# A nanobody against a DUF4376 domain-containing protein

The target was a DUF4376 domain-containing protein, possibly just one domain of it. Its binding site combined helical surfaces with neighbouring strands and loops, including the N-terminal segment. All structures and binding effects described here came from computation rather than measurement.

Target sequence: MPSLSKHDPLAIMPATAENITKVADVMQSMLITSKGSLRYTAEDERRMNAILRTLTPGDSTSTTAWKMADNSFVTLTFEELRDLMTEADSLAGPRIVSVFSRAQMLKGKLEAGERVTMRDIASEAWS

Starting nanobody: QVQLQESGGGLVQPGGSLRLSCAASGTLSLIGELGWYRQAPGKERELVASILPANFTAYAESVEGRFTISRDNVKNTLYLQMNSLKPEDTAMYYCRDKESGSWGQGTQVTVSS

Computed backbone of the complex, before any changes:
């Protein structure tokens, strides 16, 4: 592994309330599922439901490919897609609450005159 | 798993421009930090530009206003537009997808009169 400089431009770049809101909007739709990281917006749910209707239950050759948030693809049967959607539905509420809570905490820091940086809202900060 | 390949480096005069490209064998992360780093001989590899979720960008002070990081999700490619190049920009340039932890092989940029 190369030796990396400790200088981090994101750690010195101030974040604004708008930055926090926009990043939070992206991150609240990102779920950690049994199949991996999944982006699960309302539009994604709608598309999954439409695809589910095209698949034949019980047929292992009737499949679809879905791109996961880490850029991998998973091949899913009817049952696997249905199960993934059920899992995602159960995760989505808690994720939205968690991301909103952190976003409000960071905005509160800004209102109190405390420093919030772009590193504080990078994707690893919302796990 | 993701293989990264940089291109676009070369020899250029001070004040010139270059556009670096980083092609990926897999899809570049949609939510992870993507970045360009550089390493001059005898120095540590340093972050020069990052792109974050919601398309926010950050730059090292030494390149701010001269370099622009961008991505093309259709071509699955990360770019670094380098303008007003200076001799101190001479280095091997690497792209990184921080989600996968992958590094490219590097592309040499040499700025010399």
């Amino acid at each position: 592994m190369p030796s990396l400089s400790k200088h981090d431009p994101l750690a010195i770049m101030p974040a604004t309330a708008e930055n926090i809101t926009k990043v939070a909007d992206v991150m609240q739709s990102m779920l950690i599922t049994s199949k991996g990281s999944l982006r699960y917006t309302a539009e994604d749910e709608r598309r999954m439901n439409a695809i589910l209707r095209t698949l034949t239950p019980g047929d292992s050759t009737s499949t679809t490919a879905w791109k996961m948030a880490d850029n991998s693809f998973v091949t899913l049967t009817f049952e696997e897609l249905r199960d993934l959607m059920t899992e995602a539905d159960s995760l989505a509420g808690p994720r939205i609450v968690s991301v909103f809570s952190r976003a409000q905490m960071l905005k509160g820091k800004l209102e109190a005159g405390e420093r919030v940086t772009m590193r504080d809202i990078a994707s690893e900060a919302w796990s | 798993q993701v293989q990264l390949q940089e291109s676009g480096g070369g020899l250029v005069q001070p004040g010139g421009s270059l556009r670096l490209s980083c092609a990926a064998s897999g899809t570049l992360s949609l939510i992870g930090e993507l970045g360009w780093y550089r390493q001059a001989p005898g120095k540590e590899r340093e972050l020069v530009a990052s792109i974050l979720p919601a398309n926010f960008t950050a730059y090292a002070e030494s390149v701010e206003g001269r370099f622009t990081i961008s991505r093309d999700n259709v071509k699955n490619t990360l770019y670094l537009q380098m303008n007003s190049l200076k001799p101190e920009d001479t280095a091997m340039y690497y792209c990184r997808d921080k989600e996968s932890g992958s590094w490219g092989q590097g592309t040499q940029v040499t700025v010399s009169s």

Numbering runs sequentially along each chain, without an antibody scheme. Every mutation was in the nanobody, and each variant was compared with its parent, the best design up to that point.

## CDR1 and CDR2 against the target helices

In S29->Q + F56->S, S29 had grazed target N71, while F56 had rested on target N19, K22, V23 and M118. Predicted binding was greatly diminished, and no reliable pose emerged. Serine probably left that largely nonpolar patch uncovered, though the glutamine may also have contributed.

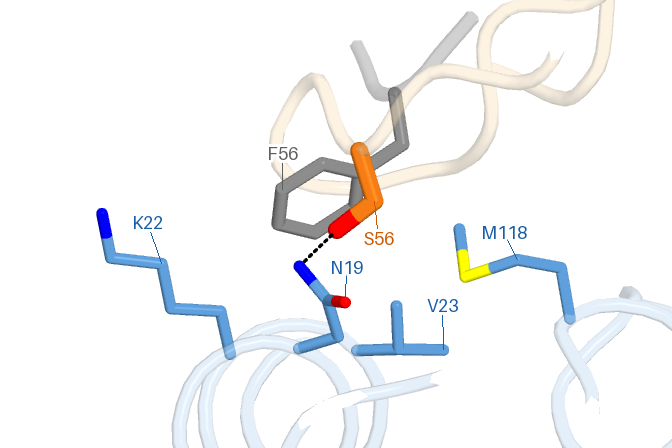
F56->S beside target N19, K22, V23 and M118, with the old side chain gray, the new one orange and target residues blue. Throughout, dashed lines are the polar contacts of just the one model drawn; some don't hold up in repeat predictions, and the text doesn't count them.

T27->V + S29->G + F56->M revisited both positions and replaced T27, which had a backbone hydrogen bond with target N71. Predicted affinity was essentially unaltered. V27 lay against target D70 and N71, G29 made no lasting contact, and M56 retained target N19, K22 and M118. An aromatic ring therefore seemed dispensable at 56.

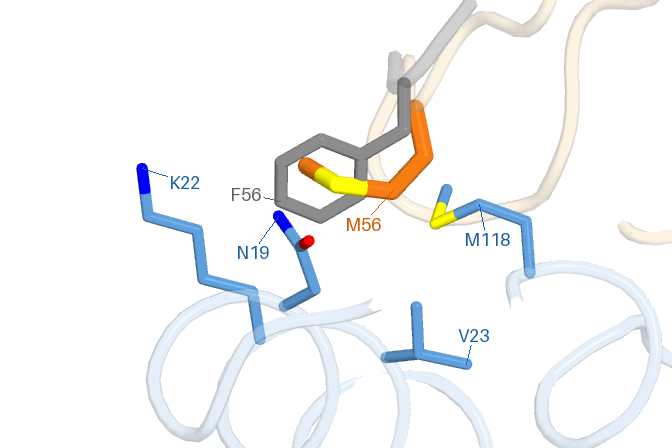
F56->M with target N19, K22, V23 and M118.

I31->M + A54->F changed I31, which met target M30 and made a backbone hydrogen bond with S123, and A54, which sat against target K22 and V23. The modelled complex appeared far less stable and had no dependable pose. A phenyl ring may not have fitted where a methyl group faced the helix.

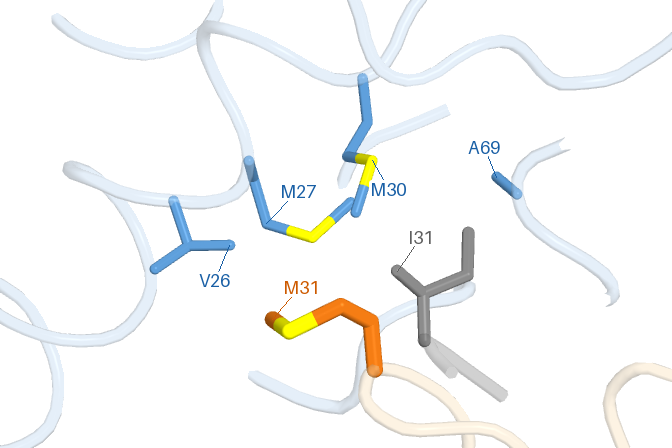
I31->M with target V26, M27, M30 and A69.

P53->S + R96->Y replaced a proline lying on target V26 and an arginine that only brushed target L4. This binder fell far below the parent in the prediction, and its placement was uncertain. Losing proline plausibly cost both nonpolar contact and CDR2 rigidity, although the tyrosine's effect could not be separated.

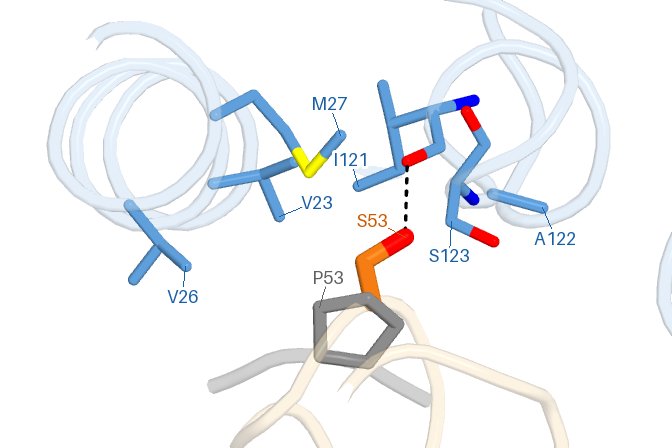
P53->S with target V23, V26, M27, I121, A122 and S123.

In S29->I + L30->T + A58->I, S29 and L30 had skimmed target N71, L30 also reaching A69, and A58 had leaned on target L10. The combination was predicted to be highly detrimental and gave no trustworthy pose. Crowding against target L10 was one possible cause.

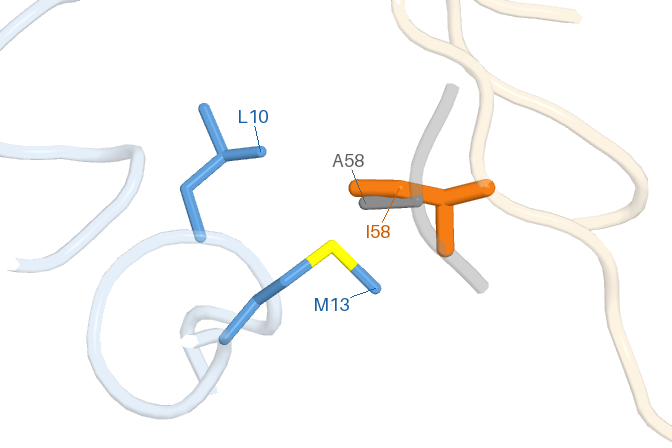
A58->I with target L10 and M13.

## The CDR2 patch and its rim

A54->G + T57->K + E99->K removed the methyl facing target K22 and V23. T57 had lightly touched target M13, and E99 had no regular partner. The computed interaction was weaker than the parent's, with no convincing pose. Glycine may have loosened the turn, or K99 may have added unwelcome positive charge, since binder K98 already lay near target R119.

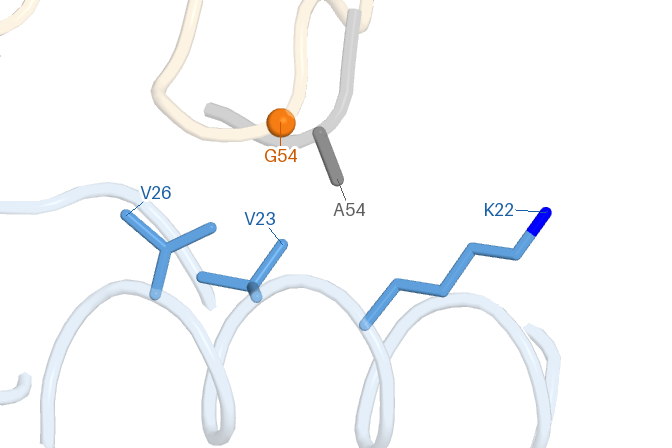
A54->G with target K22, V23 and V26.

L30->Y + T57->E altered two marginal contacts, L30 with target A69 and N71, and T57 with target M13. Predicted binding was largely unaffected. Y30 settled against target M30 and A69, E57 stayed peripheral, and binder P53 gained target V23. The rim apparently had room for a ring, but the extra packing brought no net advantage.

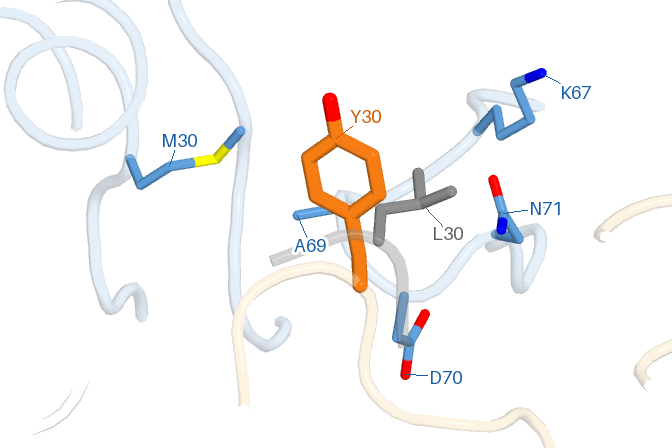
L30->Y with target M30, K67, A69, D70 and N71.

S50->D + L52->Y + F56->V changed S50, just touching target L10; L52, bridging target L10 and M118; and F56, on the patch around target V23. Predicted affinity was severely compromised, and the pose was unresolved. A carboxylate and a bulky phenol probably suited the surface around target L10 poorly.

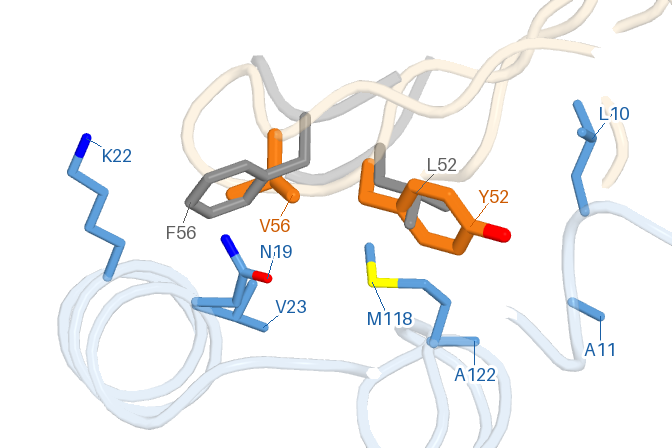
F56->V and L52->Y with target L10, A11, N19, K22, V23, M118 and A122.

L52->E + F56->L + Y59->L replaced that same bridging leucine and phenylalanine, plus a tyrosine grazing target P9. The modelled complex looked much less stable and lacked a reliable pose. Burying glutamate between target L10 and M118 would be costly, which made it the likeliest cause.

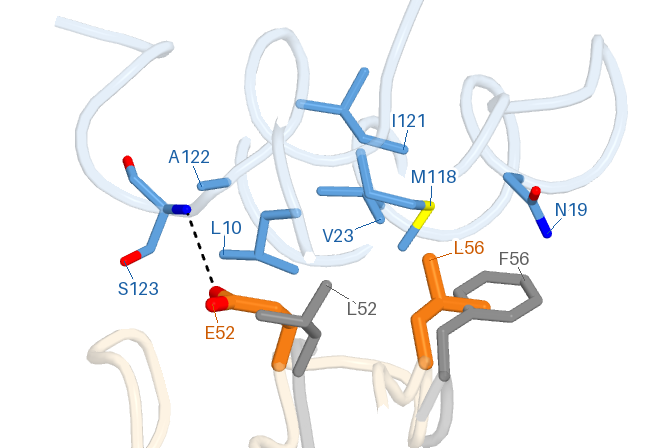
F56->L and L52->E with target L10, N19, V23, M118, I121, A122 and S123.

In N55->D + T57->K + E99->P, neither N55 nor E99 had held a target contact, and T57 had only brushed target M13. This binder was predicted to outperform the parent and took its place. The new residues remained just as peripheral, while binder L30 gained target M30. Direct contacts at the mutated sites did not explain the gain; altered loop shape or charge might have. K57 was evidently tolerable, despite its appearance in a weaker variant.

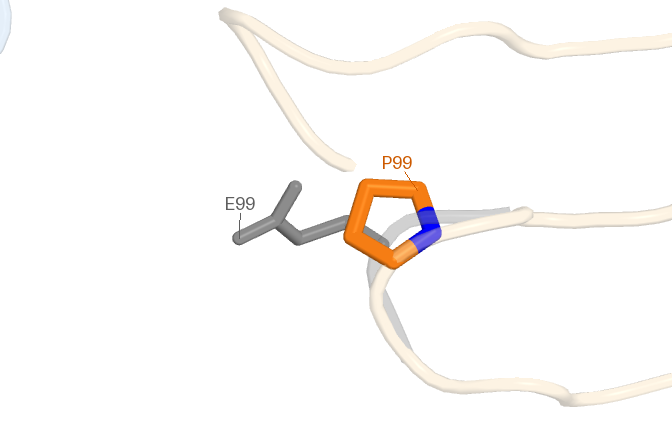
E99->P, with the old binder laid onto the new pose and no target residue close enough to draw.

## Around target L10 and the adjoining surfaces

In this parent, T27 hydrogen-bonded to target D70, S50 rested on target L10, and R96 skimmed target L4. T27->E + S50->G + R96->Y was predicted to harm binding badly, leaving no credible pose. Glutamate could have been repelled by target D70, and glycine would have given up packing on L10.

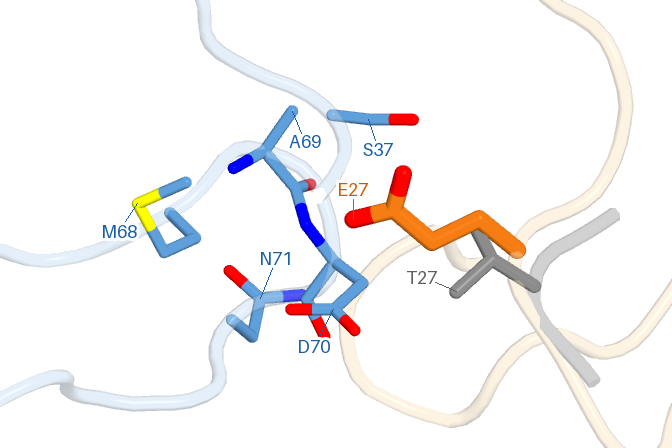
T27->E near target S37, M68, A69, D70 and N71, with the variant laid onto the parent's pose.

S50->Y + A58->G changed two small residues that both lay on target L10. The computed interaction was far weaker, and the binder could not be placed with confidence. Tyrosine probably overfilled the space while glycine took away a contact.

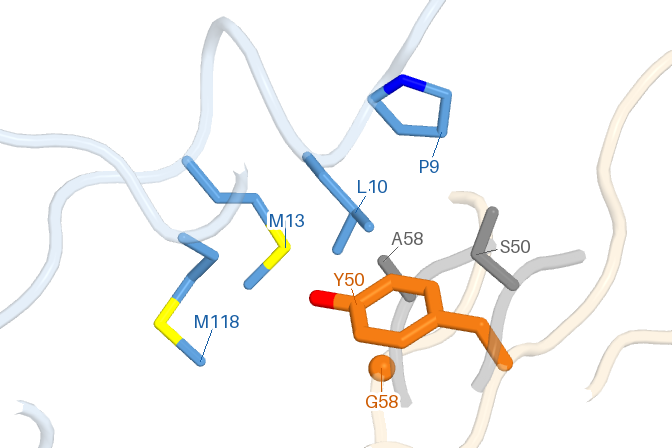
S50->Y and A58->G with target P9, L10, M13 and M118.

In G32->S + L52->I + A58->M, G32 had grazed target S123, L52 had met target L10 and A122, and A58 had met L10. Predicted binding was sharply reduced, without a dependable pose. Each mutation added bulk or branching close to the target, so any could have spoiled the fit.

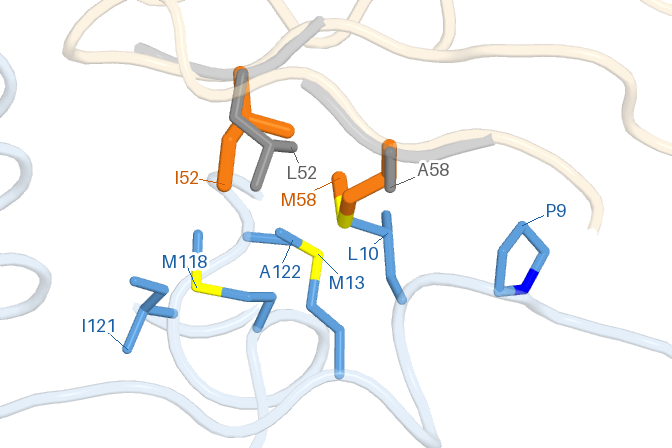
A58->M and L52->I near target P9, L10, M13, M118, I121 and A122, with the variant laid onto the parent's pose.

I31->V + P53->I + A54->P replaced I31, which lay on target M27 and M30 with a backbone hydrogen bond to S123, along with P53 on target V26 and A54 on target K22. Predicted affinity dropped steeply, and no pose was convincing. Shifting the proline by one position may have reshaped the CDR2 turn.

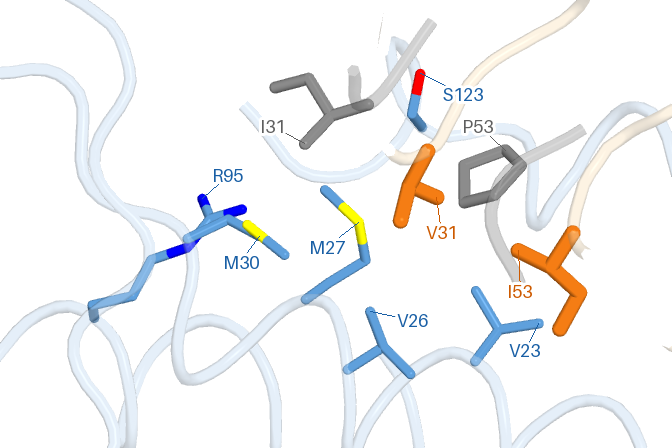
I31->V and P53->I with target V23, V26, M27, M30, R95 and S123.

I31->V + S50->T + L52->I again changed I31, on target M27 and M30, together with S50 and L52, both on target L10. The modelled complex appeared about as stable as the parent's. All three kept their contacts; binder P53 traded target V26 for M27 and S123, and binder A58 gained target P9. Since V31 and I52 were accepted here, their companion mutations probably accounted for the two preceding losses.

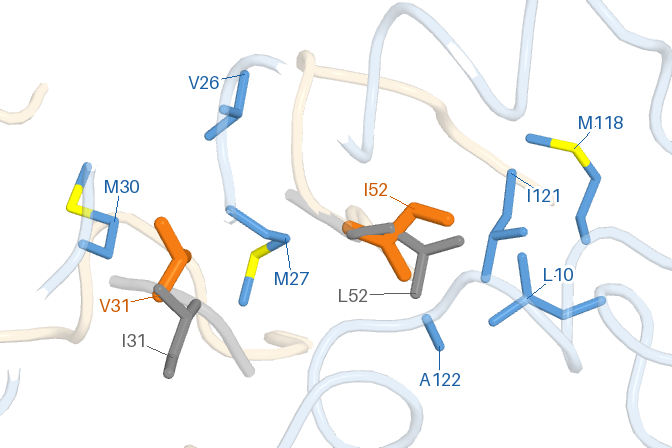
I31->V and L52->I with target L10, V26, M27, M30, M118, I121 and A122.

## The helical face bearing target K22

L52->F + F56->G altered the leucine on target L10 and A122 and the phenylalanine on target N19, K22, V23 and M118. The variant was predicted to perform far worse, and its pose was uncertain. Glycine would have stripped the helix of its cover, while the ring may have been too large at 52.

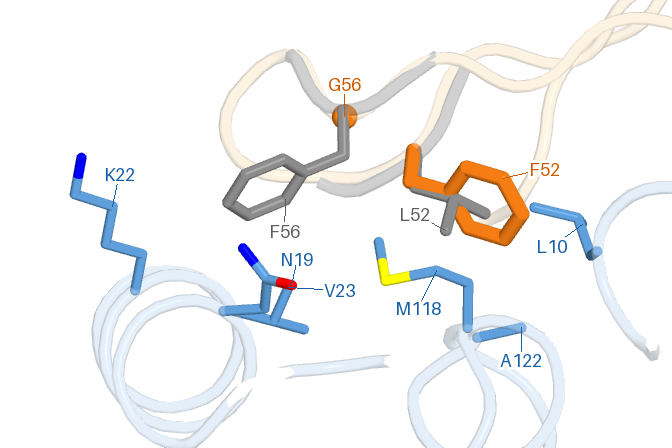
L52->F and F56->G near target L10, N19, K22, V23, M118 and A122, with the variant laid onto the parent's pose.

F56->I + R96->F replaced that same phenylalanine and the arginine brushing target L4. The pair was predicted to benefit binding and became the new parent. I56 retained target N19, K22 and M118, while F96 made no lasting target contact. In CDR1, T27 gained packing on target N71, L28 a backbone hydrogen bond with it, and L30 a backbone-to-backbone bond with target A69. Framework E44 lost target S3 and L4. The binder seemed to have settled toward the target loop bearing A69, but neither mutation could be credited alone.

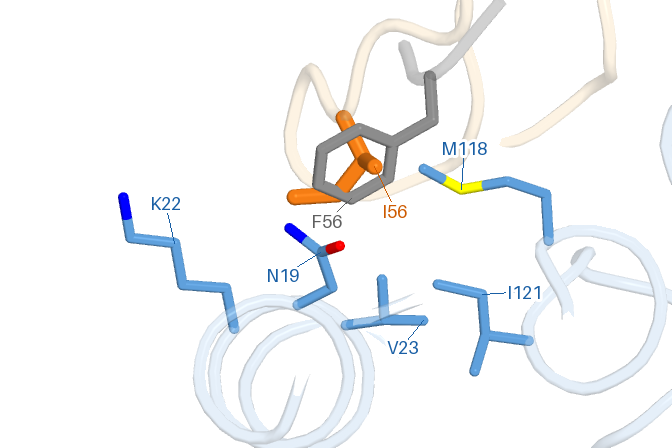
F56->I with target N19, K22, V23, M118 and I121.

In L30->M + A54->E, L30 had lain on target M30 and A69, bonding to the latter's backbone, and A54 had nestled among target K22, V23 and V26. The computed interaction was much weaker, with no reliable pose. Although target K22 offered an opposite charge, the two valines probably left glutamate cramped and poorly solvated.

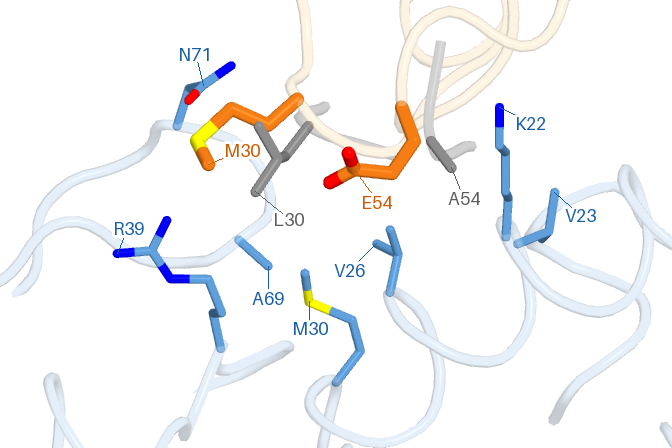
L30->M and A54->E with target K22, V23, V26, M30, R39, A69 and N71.

G32->D + A54->L changed the glycine skimming target S123 and the alanine in that same niche. Predicted binding was greatly diminished, and no pose could be trusted. Leucine may have been too large despite being nonpolar, and aspartate may have strained CDR1.

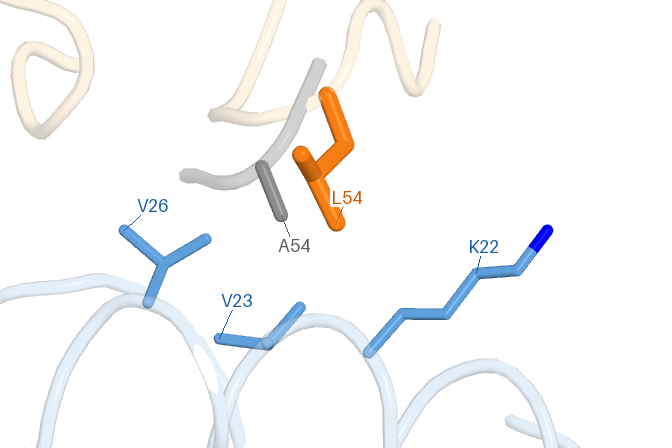
A54->L with target K22, V23 and V26.

## The interface as a whole

The best design carried N55->D + F56->I + T57->K + R96->F + E99->P. It was predicted to bind far better than the starting nanobody, with a confidently modelled interface.

Final nanobody: QVQLQESGGGLVQPGGSLRLSCAASGTLSLIGELGWYRQAPGKERELVASILPADIKAYAESVEGRFTISRDNVKNTLYLQMNSLKPEDTAMYYCFDKPSGSWGQGTQVTVSS

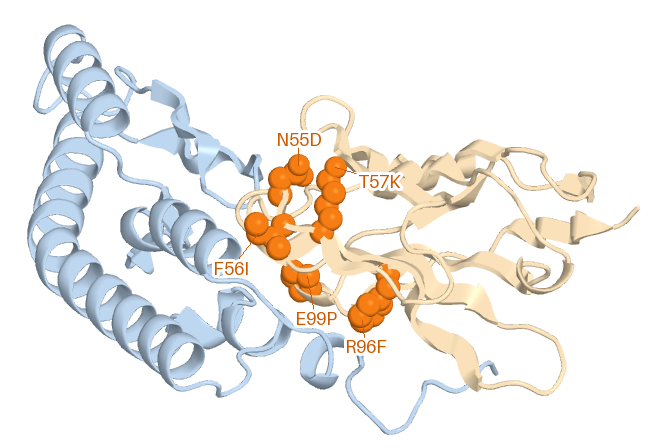
The whole final complex, with the target pale blue, the binder pale orange and side chains that differ from the start as orange spheres.

The predictions favored a close-fitting, nonpolar CDR2 against the target helices. Binder position 52 suited leucine or isoleucine, near target M118 and A122; variants with a ring or an acid there fared badly. Position 56 accepted isoleucine, methionine or phenylalanine over target N19, K22 and M118. Hydrophobicity was no guarantee, since variants with valine or leucine there lost heavily, as did those with serine or glycine. Every variant that replaced binder G32, P53, A54 or A58 did worse, and position 50 was tolerated only as serine or threonine. Because mutations always came in combination, these preferences remained inferences.

In CDR1, the models favored isoleucine or valine at 31 against target M27 and M30, leucine or tyrosine at 30, and backbone hydrogen bonds around target A69 and N71. Several unmutated residues completed the interface: binder E33 paired with target R119 and K98 with target E124, each also near a like charge, while framework Y37, R45, L47 and W103 held the target's N-terminal segment. Overall, the predictions favored preserving the compact CDR2 turn, avoiding bulk or buried charge against target L10, V23 and V26, and keeping new charges at peripheral positions such as 55 and 57.